User: The target is an endonuclease from Alphaproteobacteria, possibly just one domain: MFFFVGRYFTYMLASACNGTLYVGVTNDLERRVWEHRNGYIKGFTSRYGVCRLVWFEVHDDISETILREKRIKRWRRDWKKALIEEDNPHWADLYPDLVPGESAAPERLSARRPSQG

The starting design is this minibinder: MKIEIIKDGIQVEVDIDDDGEYNYDLPFSPLHSGSFDFPWDEKLSSKENFEEQLKIVIEFAKARQ

How does it sit?

Model: Structures and outcomes here are computed, with every effect resting on a predicted interface score. The binder's fourth strand pairs with a target strand, Ser35 and Asp37 making backbone hydrogen bonds to the target's Val23 and Leu21. Binder Phe36, Ile56 and Phe60 cover a largely aromatic target patch that includes Tyr22, Phe44 and Tyr48. Binder Asp25 and Asp37 meet a basic stretch carrying the target's Lys73, Arg77 and Lys80.

User: What does Asp25Tyr + Pro39Asp do? Asp25 forms a salt bridge with target Lys73, and Pro39 rests on target Gly19, Thr20 and Arg77.

Model: The variant is predicted to bind far worse. No reliable pose emerges. Losing either the charge pair or the rigid proline could be responsible.

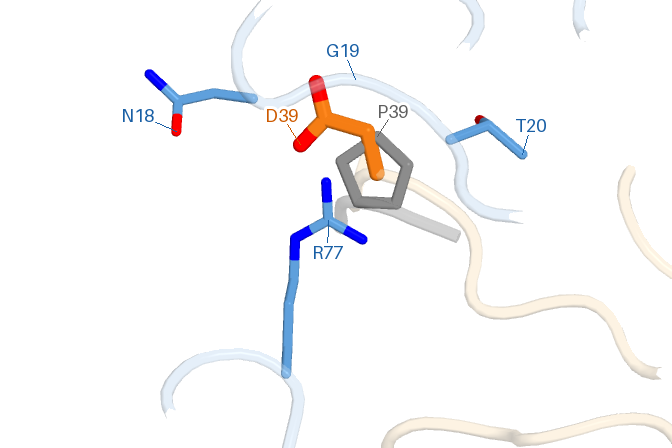
Pro39Asp near target Gly19, Thr20 and Arg77, with the old side chain gray, the new one orange and target residues blue. Throughout, dashed lines are the polar contacts of just the one model drawn; the text goes by what most predictions agree on, which may be fewer bonds.

User: And Leu31Gln + Ala63Arg? Leu31 lies against target Thr26 and Ile62, with a backbone hydrogen bond to Arg32, while Ala63 touches target Ile41.

Model: It comes out behind in the prediction. Gln31 only grazes target Val25, and Arg63 brushes target Tyr40 and Lys42. Two nonpolar contacts fade together, which may explain the loss.

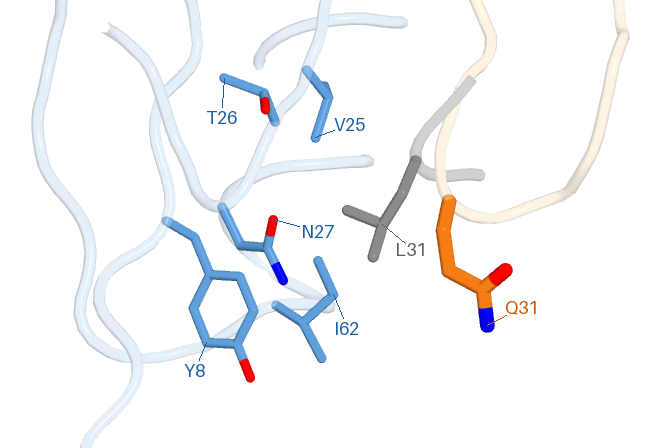
Leu31Gln near target Val25, Thr26 and Ile62.

User: What about Phe60Tyr + Arg64Gln? Phe60 sits among target Tyr22, His36, Ile41 and Phe44; Arg64 hardly reaches target Tyr22 and Tyr40.

Model: The pair is predicted to be tolerated, with little change, so the starting design remains the current lead. Tyr60 keeps the ring's contacts and adds hydrogen bonds to target Tyr22 and Arg32, and Gln64 meets target Ile41. Binder Leu31 loses its bond to Arg32, perhaps offsetting the gains.

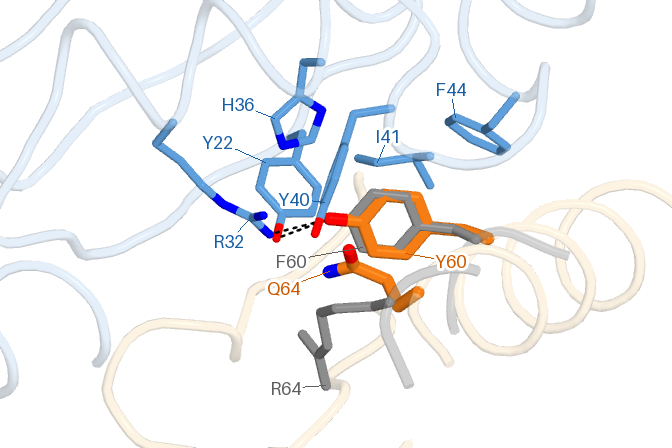
Phe60Tyr + Arg64Gln near target Tyr22, Arg32, Ile41 and Phe44.

User: How does Ser35His + Phe60Trp fare? Ser35 pairs with target Val23 and touches Lys73, and Phe60 occupies that aromatic patch.

Model: It is inferior by the score. His35 preserves the pairing and adds a hydrogen bond to target Lys80. Trp60, however, rests only on target His36 and Tyr40, and binder Phe36 loses target Phe44. The larger ring may fit poorly.

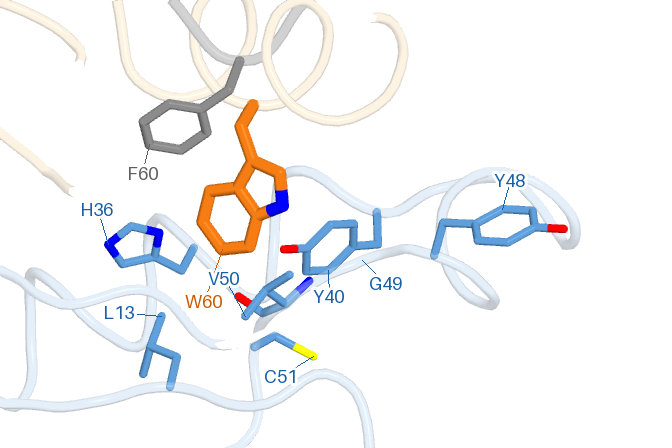
Phe60Trp near target His36, Tyr40 and Tyr48.

User: Consider Ser35Tyr + Asp37Pro + Pro39Glu. Ser35 and Asp37 pair with the target strand, Asp37 also forms salt bridges with target Arg77 and Lys80, and Pro39 rests around target Thr20.

Model: These edits are predicted to be severely damaging, leaving no dependable pose. Proline lacks a backbone amide hydrogen, so disrupted strand pairing is plausible, though the other edits could contribute.

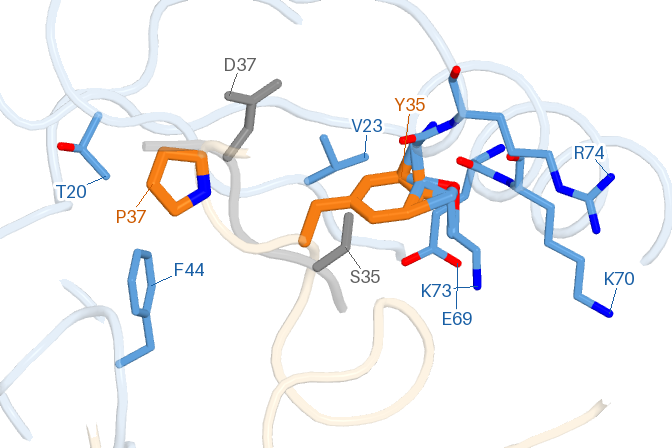
Ser35Tyr + Asp37Pro near target Thr20, Val23 and Lys73.

User: What happens with Asp17Thr + Glu21Gln + Phe60Tyr? Asp17 has no stable partner, Glu21 skims target Arg77, and Phe60 lies in the aromatic patch.

Model: This variant comes out ahead in the prediction and becomes the current lead. Thr17 lightly touches target Lys73, Arg74 and Trp75, Gln21 still skims Arg77, and Tyr60 hydrogen-bonds to target Tyr22. Binder Asp19 now lies against target Arg76. Since Phe60Tyr brought no net gain in its earlier pairing, the other edits may matter, but none is isolated.

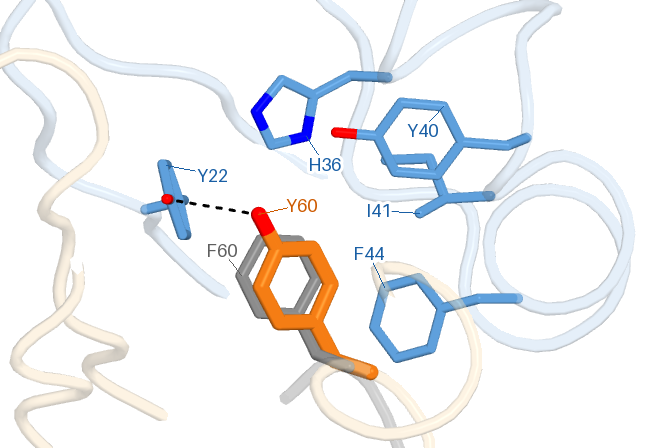
Phe60Tyr near target Tyr22, His36 and Phe44.

User: And Lys2Ile + His32Gly? In the current lead, Lys2 makes no lasting contact, and His32 leans on the target's Arg32.

Model: It is predicted to bind better, and both edits carry forward. Ile2 settles against target Arg74, while Gly32 only brushes target Tyr22 and Arg32. Binder Thr17 and Asp18 engage target Arg76, the latter through a salt bridge. Removing a positive charge near this basic stretch may help, as may the room glycine leaves.

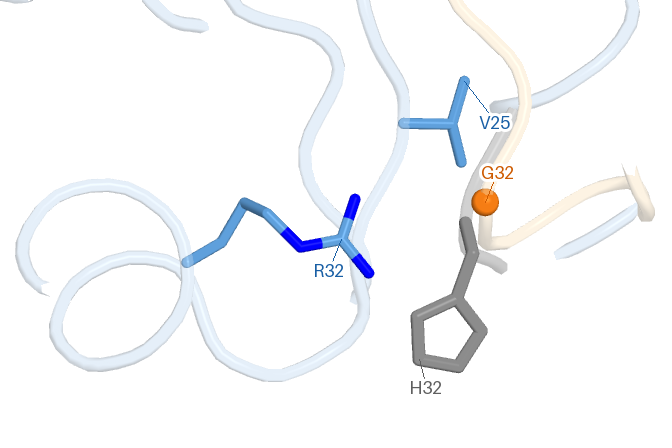
His32Gly near target Val25 and Arg32.

User: What of Leu31Pro + Ala63Arg? Leu31's backbone bonds to target Arg32, and Ala63 touches target Ile41 and Lys42.

Model: The variant falls far behind in the prediction and has no trustworthy pose. Proline may distort the loop, or arginine may be too bulky and positive beside target Lys42.

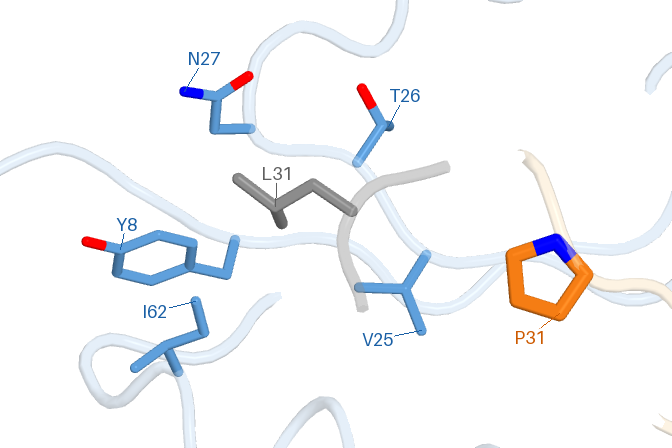
Leu31Pro laid onto the earlier design's pose, near target Val25, Thr26 and Ile62.

User: How about Leu31Lys + Asp37Glu + Glu59Arg? Leu31 bonds to target Arg32, Asp37 to target Leu21, Arg77 and Lys80, and Glu59 to target Arg47 and Tyr48.

Model: It is predicted to bind much worse, and its placement is uncertain. Reversing the charge that pairs with target Arg47 is a reasonable suspect, though the three effects cannot be separated.

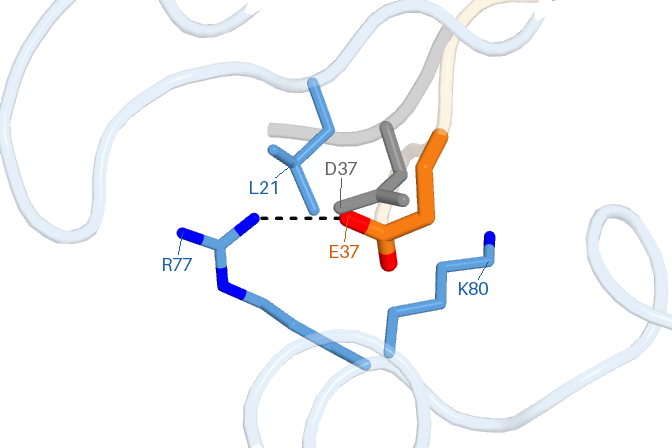
Asp37Glu near target Leu21, Arg77 and Lys80.

User: What does Ile2Ser + Phe38Tyr give? Ile2 rests on target Arg74, and Phe38 on target Thr20.

Model: By the score, it is greatly inferior. Tyr38 keeps Thr20, but Ser2 finds no stable partner, and binder Thr17 and Asn23 lose target Arg76 and Trp75, respectively. Isoleucine may help seat the sheet by covering the nonpolar stem of Arg74.

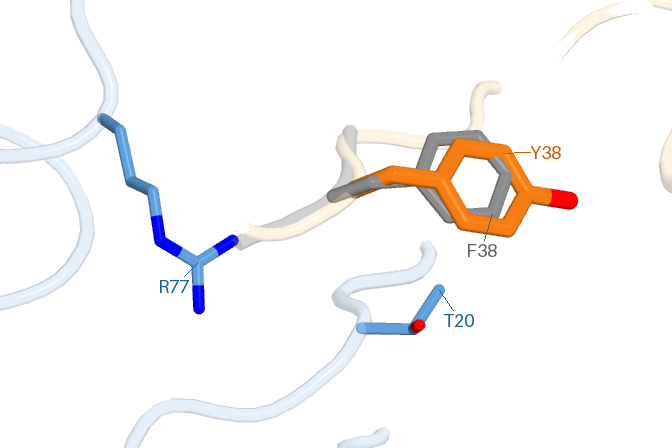
Phe38Tyr near target Thr20 and Arg77.

User: And Glu59Leu + Tyr60Phe? Glu59 forms a salt bridge with target Arg47 and a hydrogen bond with Tyr48; Tyr60 bonds to target Tyr22 within the aromatic patch.

Model: The prediction puts it far behind. Leu59 still touches Tyr48 but makes neither polar interaction. Phe60 shifts toward target Tyr40, Tyr48 and Val50, and binder Thr17 and Asp18 lose target Arg76. These polar bonds may help hold the helix in position.

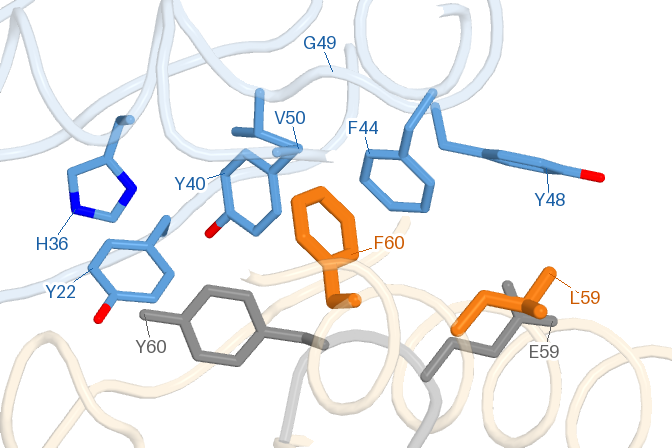
Glu59Leu + Tyr60Phe near target Tyr22, Phe44 and Tyr48.

User: What about Tyr24Ala + Gly32Gln? Tyr24 has no consistent target contact, and Gly32 just brushes target Tyr22 and Arg32.

Model: The pair is predicted to be highly damaging. Ala24 has no partner either, Gln32 makes only glancing contacts, and binder residues 17 to 19 lose target Arg76. Contacts at the edited positions do not explain this; Tyr24 might support the binder's own fold.

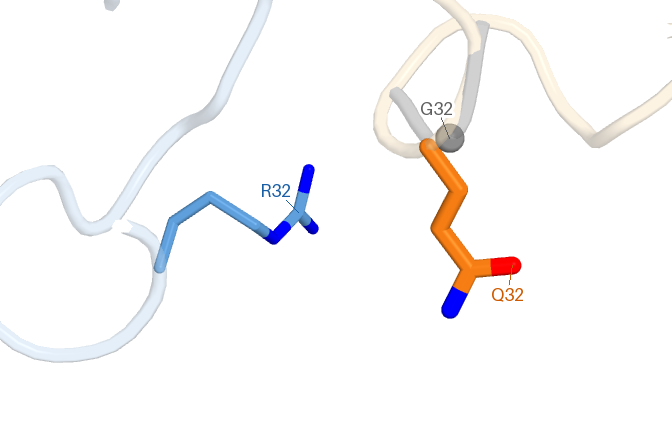
Gly32Gln near target Arg32.

User: How does Gly34Asp + Asp37Thr compare? Gly34 grazes target Tyr22, Val23, Gly24 and Glu69. Asp37 pairs with target Leu21 and forms salt bridges with Arg77 and Lys80.

Model: It is superior by the score and becomes the current lead. Asp34 gains a salt bridge with target Arg32 and a hydrogen bond to target Tyr22, which binder Tyr60 no longer contacts. Thr37 keeps the pairing and hydrogen-bonds to Arg77 and Lys80, while binder Ser33 now bonds to target Glu69 and Lys73. The new charge pair and threonine's preference for strands could both contribute.

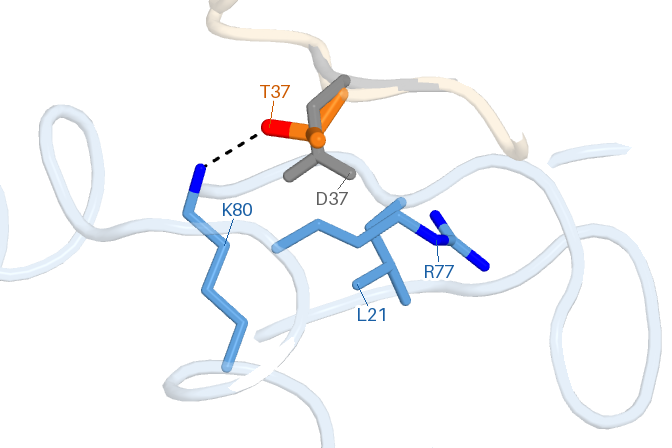
Asp37Thr near target Leu21, Arg77 and Lys80.

User: What comes of Pro30Glu + Leu31Lys? Pro30 has no stable partner, and Leu31 now only skims target Val25, Ile62 and Ile66.

Model: Predicted binding is essentially unchanged, and the current lead stays. Glu30 finds no partner, and Lys31 lies on target Ile66. This loop apparently contributes little in the present pose.

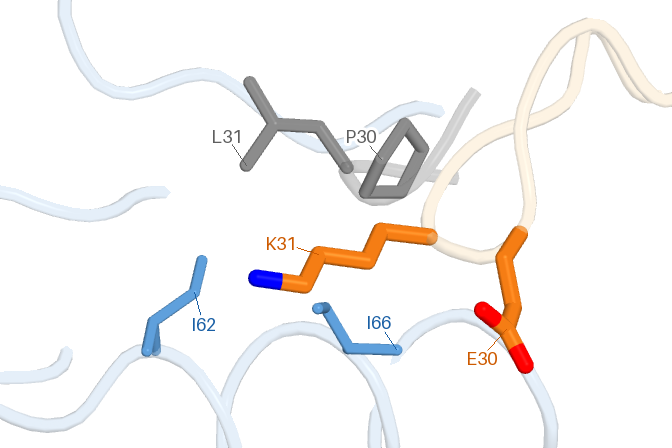
Pro30Glu + Leu31Lys near target Ile62 and Ile66.

User: And Asp34Glu + Tyr60Phe + Ala63Leu? Asp34 bonds to target Tyr22 and Arg32, Tyr60 rests on target Ile41 and Phe44, and Ala63 touches Ile41.

Model: This combination is predicted to bind worse. Glu34 keeps the same partners, Phe60 adds target Tyr22, and Leu63 moves to Phe44. The contacts offer no clear explanation, though longer side chains could crowd the interface.

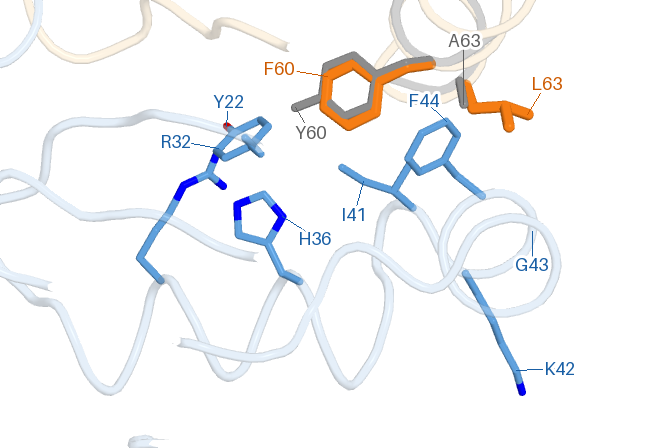
Tyr60Phe + Ala63Leu near target Tyr22, Ile41 and Phe44.

User: What about Ser33Asn + Ile56Val? Ser33 hydrogen-bonds to target Glu69 and Lys73, and Ile56 sits against target Phe44 and Tyr48.

Model: It comes out about level in the prediction and is not carried forward. Val56 keeps both aromatic partners, whereas Asn33 gives up the hydrogen bonds, suggesting they are dispensable.

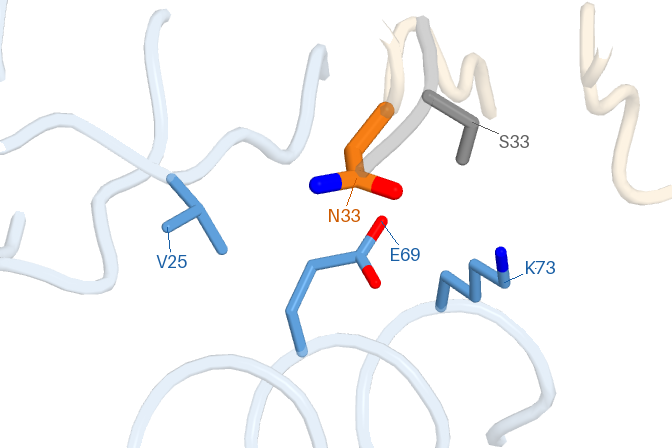
Ser33Asn near target Val25, Glu69 and Lys73.

User: How does Thr17Arg + Gln21Ser do? Thr17 lies against target Arg76, and Gln21 lightly touches target Arg77.

Model: It is far inferior by the score. Arg17 touches target Arg74 and bonds to its backbone, but Ser21 has no partner. Binder Asp18 loses its salt bridge to Arg76, and binder Asn23 its bond to Arg74. An added positive charge probably suits this basic stretch poorly.

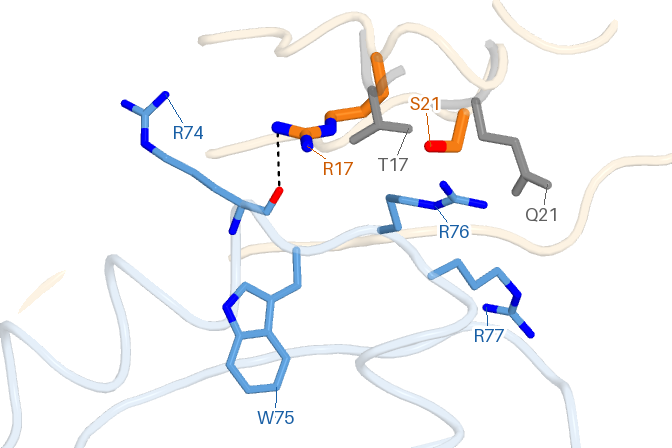
Thr17Arg + Gln21Ser near target Arg74, Arg76 and Arg77.

User: And Asn23Gln + Leu31Ile? Asn23 hydrogen-bonds to target Lys80 and the backbone of Lys73, Arg74 and Trp75, and rests on Arg74. Leu31 skims target Val25, Ile62 and Ile66.

Model: The variant is predicted to bind much worse. Gln23 retains the hydrogen bonds but no longer rests on Arg74, Ile31 sits against Val25 and Ile62, and binder Arg64 loses target Ile41. Such modest changes hardly explain the drop, though glutamine's extra length might strain the fit.

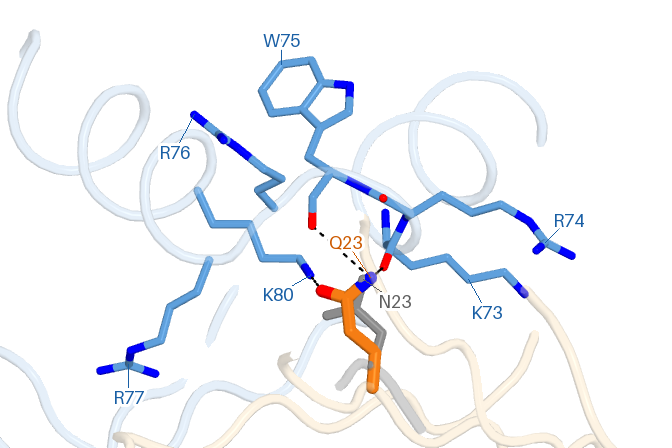
Asn23Gln near target Lys73, Arg74, Trp75 and Lys80.

User: Which design is best overall?

Model: The one carrying Lys2Ile + Asp17Thr + Glu21Gln + His32Gly + Gly34Asp + Asp37Thr + Phe60Tyr is predicted to bind far better than the start, with a confidently modelled interface: MIIEIIKDGIQVEVDITDDGQYNYDLPFSPLGSDSFTFPWDEKLSSKENFEEQLKIVIEYAKARQ

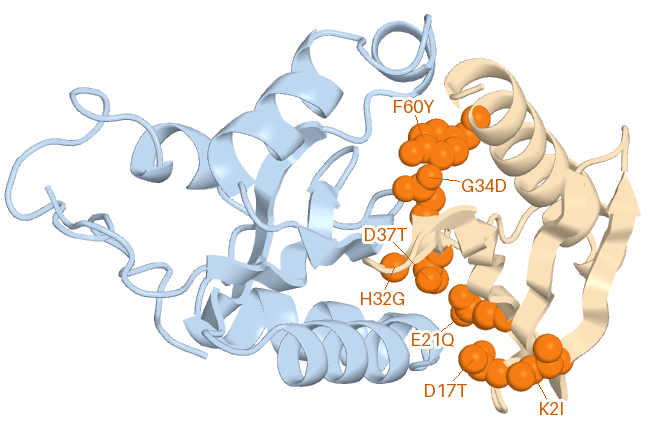
The final complex, with the target pale blue, the binder pale orange and side chains that differ from the start as orange spheres.

User: So what does this target want from a binder?

Model: Edits always came in groups, so preferences at single positions are inferences. The predictions favor backbone pairing from binder positions 35 and 37 to target Val23 and Leu21, with small polar side chains such as serine and threonine, and Asp34 reaching target Tyr22 and Arg32.

Along the target's basic stretch from Lys73 to Lys80, they favor acidic binder residues at 15, 18, 19 and 25, a compact amide at 23, threonine at 17 and nonpolar isoleucine at 2.

On the target's aromatic patch, they favor binder Phe36, isoleucine or valine at 56, tyrosine at 60 and a small Ala63, with Glu59 holding target Arg47 and Tyr48.

They weigh against positive charge at binder positions 17 and 59, proline at 31 or 37, tryptophan at 60 and bulk at 63. Replacing binder Tyr24 or Pro39 also looks risky.